User: The target is Mediator of RNA polymerase II transcription subunit 21 from Didymosphaeriaceae: MAPPPVFRGETTLTTIQTIDQLTTRVHELFQQAFDLYHDSKHAIVASERENASLQLRVLSETLQKDIAGQQEVSASLNVTDVAEVHVTAGYTKDEAVIRAKEDLAGLSRRIETIERLISKIVAEMVYGNFSQ

The starting nanobody is: QVQLQESGGGLVQAGGSLRLSCAVSGSVSDITIYGWYRQAPGKQREFVASILLGIYTSYRDSVKGRFTISRDNAKNTVYLQMNSLKPEDTAVYYCNAGDLGVDLSSGEYNYWGQGTQVTVSS

Predicted structure:
């Protein structure tokens, strides 16, 4: 027995779930980076400050990889596919298109904010540690 | 260009709670990081808590679980909720803020408030 065909809305929902999971992981890693930055500046013991600086550098590389992965997955979404999710949820076609455009615009802003701000701030946290 | 005004300090018994406020005015949209520092008489100023982009928080180990930093964008105000206060928390508390382009190498940011006194009695 062949499995039933997956309708386009189910694949779109899986892609949105993946983006949400990646978004959560990026936020968690950036929170860890911020804690390491704090320790690199405020830990009393010099070896603890040095260890935090090294860990921050390693974590920043992982974070950049995860941001790139999120960007790659999000590039596969389009208004038509997201609107189909809203039609399936009971919205009219016109309402679904409006909601899909709002969803994608919001996602794009969040991803662009993460890319620009996180990359800049992480670089400053990492390179600022070397100036001390 | 940015002014910081602390309030909410005072005298409280050990185990009590206080909420400090830092009202922010001027070029607020450029500010990406806020912090609270404190200084007891005869001691160096020490880091307490910071909030970055309104979301990411970090705390001095001795206040984790007791203090919470938060930001209200609509009111341009940063808060420090202090619970389970101890006599060791007695200090002048300062709000500190910086923009995204500021050098983070020092661990302190460009702008300082004037401070608010917190006194915790046993």
């Amino acid at each position: 027995m062949a499995p039933p065909p997956v309708f386009r809305g189910e694949t779109t929902l899986t892609t949105i779930q993946t983006i949400d999971q990646l978004t959560t992981r990026v936020h968690e890693l950036f929170q860890q980076a911020f804690d390491l930055y704090h320790d690199s500046k405020h830990a009393i013991v010099a070896s603890e400050r040095e260890n935090a600086s090294l860990q921050l550098r390693v974590l920043s590389e992982t974070l950049q990889k995860d941001i790139a992965g999120q960007q790659e997955v999000s590039a596969s979404l389009n208004v038509t596919d997201v609107a189909e999710v809203h039609v399936t949820a009971g919205y009219t076609k016109d309402e679904a298109v409006i909601r899909a455009k709002e969803d994608l615009a919001g996602l794009s802003r969040r991803i662009e904010t993460i890319e620009r701000l996180i990359s800049k701030i992480v670089a400053e946290m990492v390179y600022g540690n070397f100036s001390q | 260009q940015v002014q910081l005004q602390e309030s909410g300090g005072g005298l409280v018994q050990a185990g009590g709670s206080l909420r400090l406020s830092c009202a922010v005015s001027g070029s607020v949209s450029d500010i990406t990081i806020y912090g609270w520092y404190r200084q007891a008489p005869g001691k160096q100023r020490e880091f307490v808590a910071s909030i970055l982009l309104g979301i990411y928080t970090s705390y001095r180990d001795s206040v984790k679980g007791r203090f919470t930093i938060s930001r209200d964008n609509a009111k341009n105000t940063v808060y420090l909720q202090m619970n389970s206060l101890k006599p060791e928390d007695t200090a002048v508390y300062y709000c500190n803020a910086g923009d995204l382009g500021v050098d983070l190498s020092s661990g302190e940011y460009n702008y300082w408030g004037q401070g608010t006194q917190v006194t915790v009695s046993s």

How does it sit?

Reply: All structures and outcomes here are computed, not measured. With each chain numbered sequentially, CDR2 residues L52, Y56 and S58 surround the target's helical F34, joined by CDR1's I33. Framework Y37 and F47 meet target H42, while CDR2's L53 and CDR3's L100 cover target L117 and I121.

User: What does the first round give, with Y56->R, T57->Q, L100->M and S106->G?

Reply: A large predicted loss, with no reliable placement. Binder Y56 normally hydrogen-bonds to target H27 and lies against F30, Q31 and F34. Charged arginine may suit that aromatic patch poorly, though the other swaps could contribute.

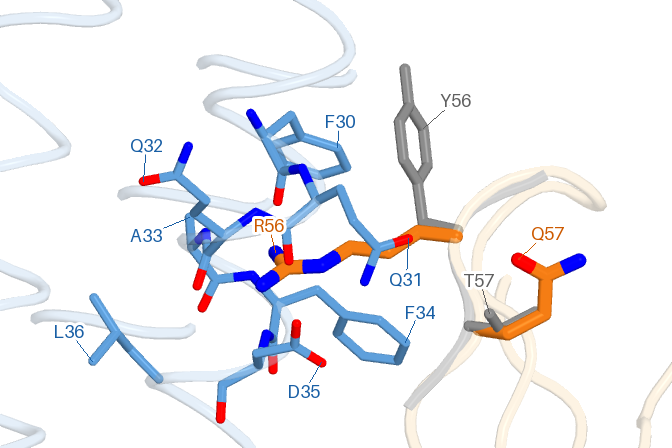
Y56->R and T57->Q on the earlier pose near target Q31 and F34, with old side chains gray, new ones orange and target residues blue. Only one of the repeated predictions is pictured each time, with dashes for its possible hydrogen bonds; the discussion ignores those that don't recur across predictions.

User: And L52->I with Y56->R?

Reply: The pair ranks far worse and cannot be placed confidently. Both original residues touch target F30 and F34, so the swaps probably disturb one shared hydrophobic cluster.

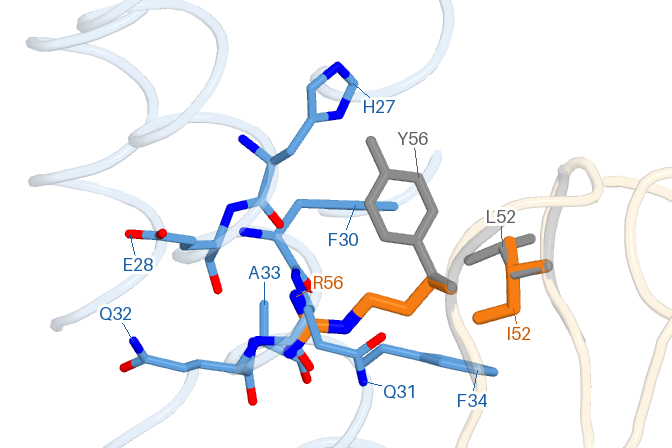
L52->I and Y56->R on the earlier pose, near target F30 and F34.

User: What about S50->W, Y56->M, G101->Q and S106->Y?

Reply: The calculation strongly disfavors them, leaving the pose uncertain. Methionine gives up Y56's ring and hydroxyl, and tryptophan may crowd target F34, which S50 only grazes.

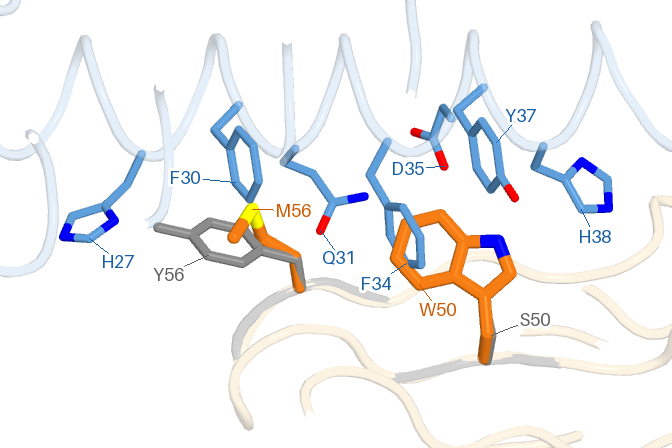
S50->W and Y56->M on the earlier pose, near target F34 and H38.

User: S50->N, G101->P, D103->E and L104->T?

Reply: These are far inferior by the score, with no dependable pose. Binder L104 originally rests against target Y37 and E124. Threonine offers less nonpolar surface, and proline may reshape CDR3.

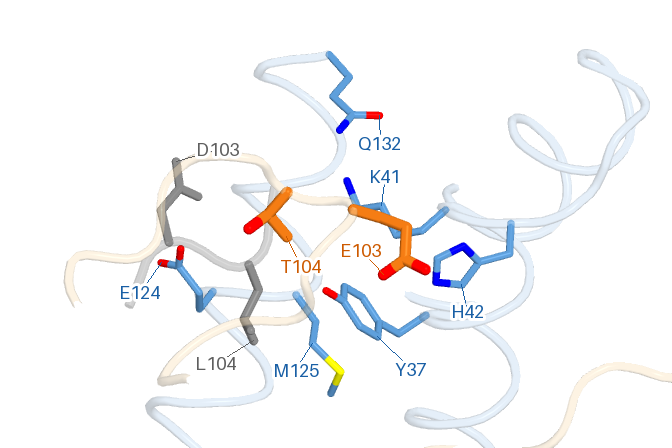
D103->E and L104->T on the earlier pose, near target Y37 and E124.

User: How do L52->F, Y56->F, S58->D and L104->D fare?

Reply: They are predicted to be highly deleterious, and placement is unreliable. Phenylalanine lacks Y56's hydrogen-bonding hydroxyl, while aspartate could repel target D35, the hydrogen-bond partner of S58.

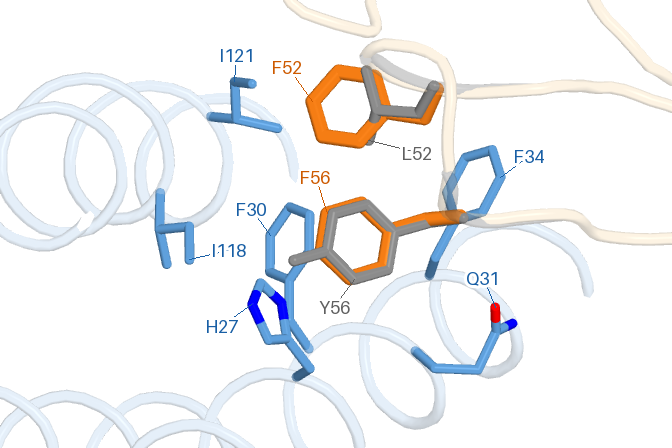
L52->F and Y56->F on the earlier pose, near target H27, F30 and F34.

User: And I31->E with I55->E?

Reply: A predicted gain, making this the current lead. Neither isoleucine has a steady partner. Now CDR1's E31 forms salt bridges with target R116 and K120 and touches L117, while CDR2's E55 pairs with target R110. Binder Y56 also reaches target I114. Matching this basic surface plausibly helps, though neither swap is tested alone.

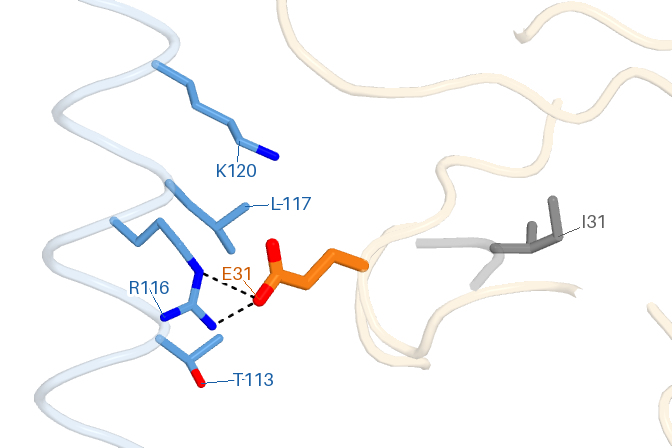
I31->E, with the old binder on the new pose, near target R116 and K120.

User: What follows from E55->I, T57->K, G98->E and L104->D?

Reply: The round is predicted to be neutral, so the current lead stays. Binder E98 gains a salt bridge to target K41 and a hydrogen bond to target Y37, but approaches the acidic E124. Lost bridges to target R110 and K120 may offset the gains.

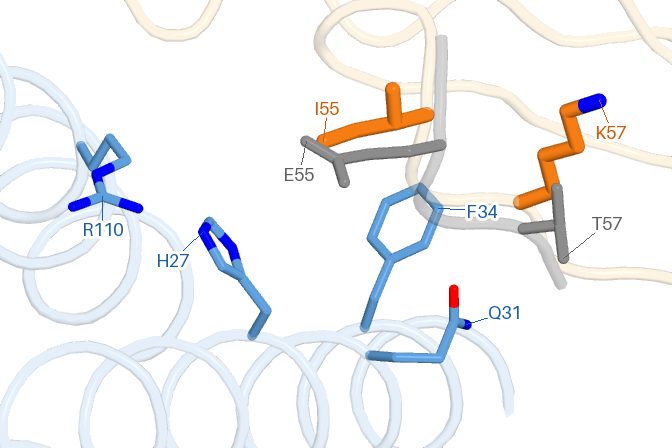
E55->I and T57->K near target Q31 and R110.

User: L53->I, S58->G, L100->F and L104->F?

Reply: They rank far worse, although binder F100 reaches target F30 and F34, and binder F104 meets target K41. Glycine loses the hydrogen bond to target D35, and I53 loses target T113. Extra aromatic contact apparently cannot compensate for a looser CDR2.

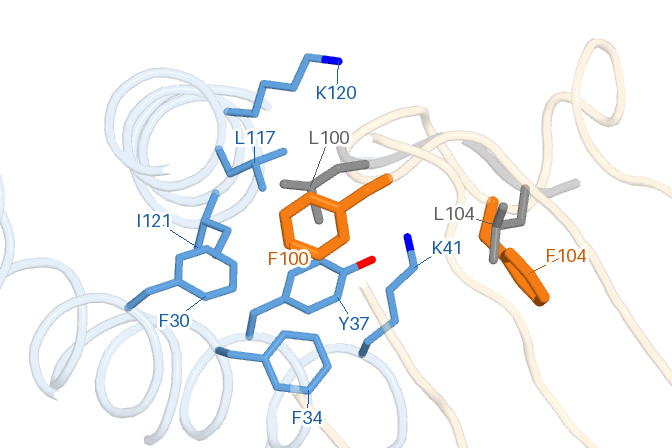
L100->F and L104->F near target F30, F34 and K41.

User: What about E31->F, E55->I, T57->K and S105->D?

Reply: This set is inferior by the score. The salt bridges to target R110, R116 and K120 disappear, and the hydrophobic replacements find no steady partners, supporting the idea that this patch prefers acids.

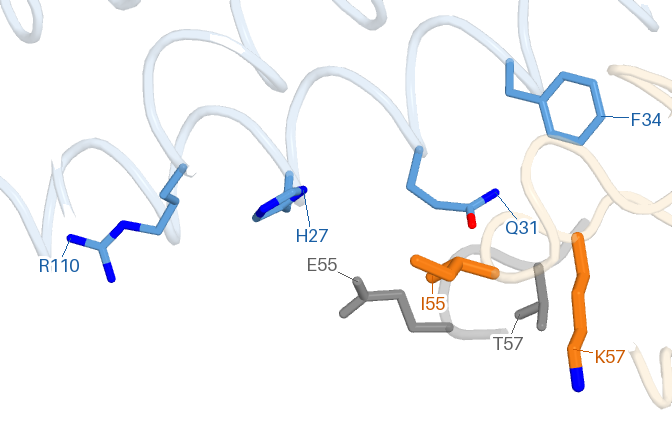
E55->I and T57->K near target H27, Q31 and R110.

User: And L53->V, Y56->S, S58->G and L100->M?

Reply: A large predicted loss, without a trustworthy pose. The CDR2 side chains all shrink, probably uncovering the surface around target F34 and L117.

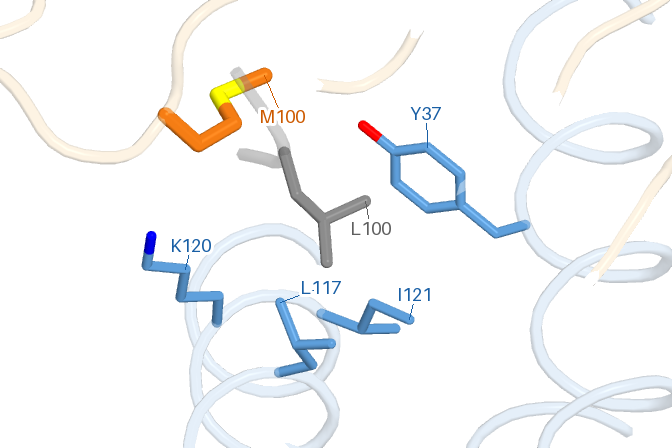
L100->M on the earlier pose, near target Y37, L117 and I121.

User: How about T32->V, T57->K, G98->D and N110->R?

Reply: The calculation favors them, and all join the current lead. Previously unengaged CDR3 positions form salt bridges, D98 with target K41 and binder R110 with target E124, although each also lies near a like charge. Binder L100 gains a backbone hydrogen bond to target K120, which loses its salt bridges. Binder K57 keeps the backbone bond to target Q31, and V32 has no steady partner. The new charge pairs may explain the gain, but no swap is isolated.

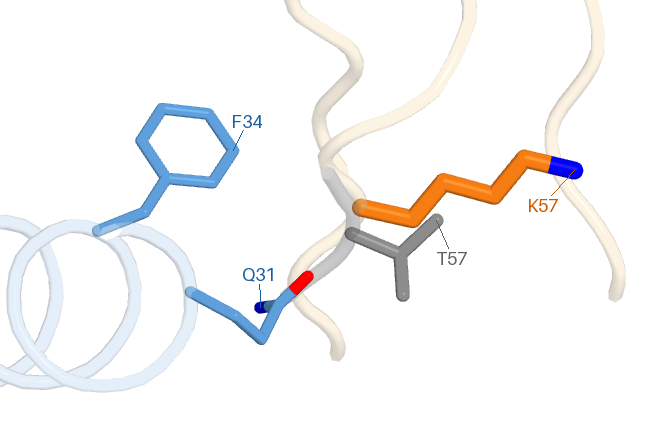
T57->K near target Q31 and F34.

User: Y56->H, L100->M, V102->I and S105->T?

Reply: These are strongly disfavored by the calculation. Binder H56 hydrogen-bonds to target H27 and Q31 but no longer reaches I114. In CDR3, M100 loses target E124, I102 loses the backbone bond to target K120, and T105 leaves target Y127. Both loops seem to fit less closely.

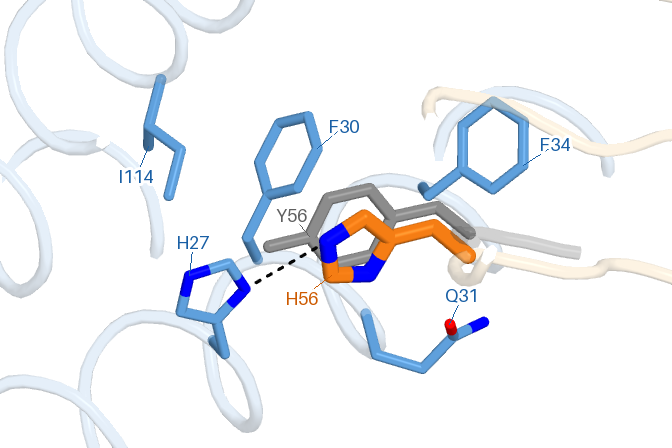
Y56->H near target H27, Q31 and I114.

User: What do I33->V, L53->I, S105->A and R110->Y do?

Reply: They rank far worse. Binder V33 loses target Y37, I53 loses target T113, and A105 loses target Y127. Tyrosine touches target K41 but cannot keep the E124 salt bridge, and the backbone bonds to target K120 vanish. These losses may add up.

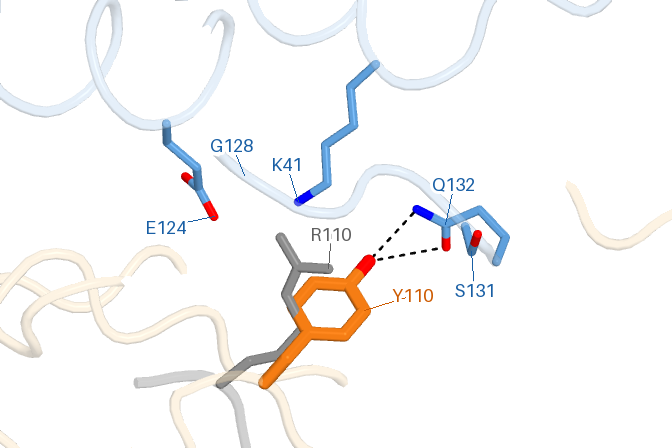
R110->Y near target K41 and E124.

User: And I33->F, S58->A, Y109->G and R110->T?

Reply: The round is predicted to be deleterious. Binder F33 adds contact with target I121, but A58 loses the hydrogen bond to target D35, and positions 109 and 110 release target E124. The polar losses probably outweigh the added packing.

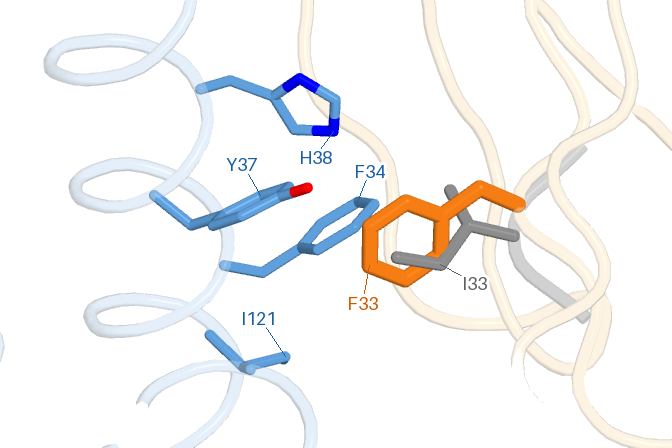
I33->F near target F34, Y37 and I121.

User: D98->I, S105->D, E108->D and R110->D?

Reply: They rank about level, leaving the current lead in place. The bridges to target K41 and E124 go, but so do the nearby like charges. Meanwhile binder I98 touches target E124 and E31 regains target K120, so the effects may cancel.

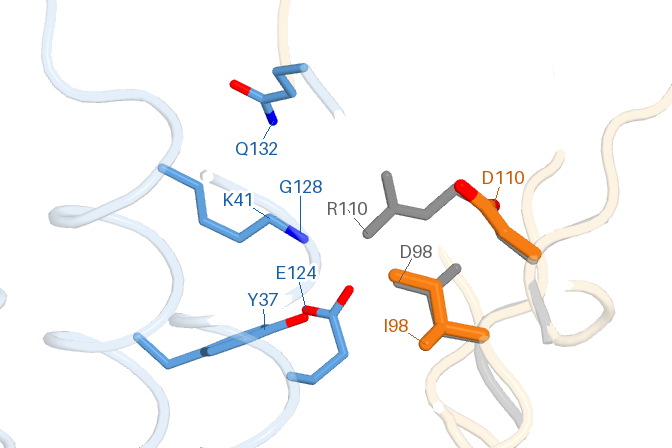
D98->I and R110->D near target K41 and E124.

User: Which design ranks best overall?

Reply: The one from round eleven, far superior to the start by the score and with a confidently predicted interface. It carries I31->E, T32->V, I55->E, T57->K, G98->D and N110->R: QVQLQESGGGLVQAGGSLRLSCAVSGSVSDEVIYGWYRQAPGKQREFVASILLGEYKSYRDSVKGRFTISRDNAKNTVYLQMNSLKPEDTAVYYCNADDLGVDLSSGEYRYWGQGTQVTVSS

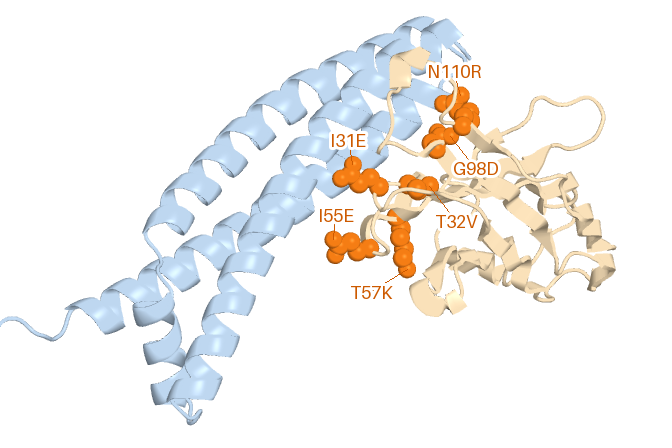
The final complex, with target pale blue, binder pale orange and side chains changed from the start as orange spheres.

User: What does this target want from a binder?

Reply: The predictions favor a hydrophobic core of binder I33, L52, L53 and Y56 over target F30, F34 and L117, with a small hydroxyl side chain at 58 for target D35. Around it, they favor acids at binder 31 and 55 facing the basic helix, and CDR3 backbone bonds to target K120. Binder D98 and R110 complement target K41 and E124, though that pairing appears replaceable.

They argue against replacing Y56 or S58, shrinking the core, or trading polar bonds for aromatic bulk. Every round replacing Y56 ranks far worse, but swaps always come in groups, so each position's preference remains an inference.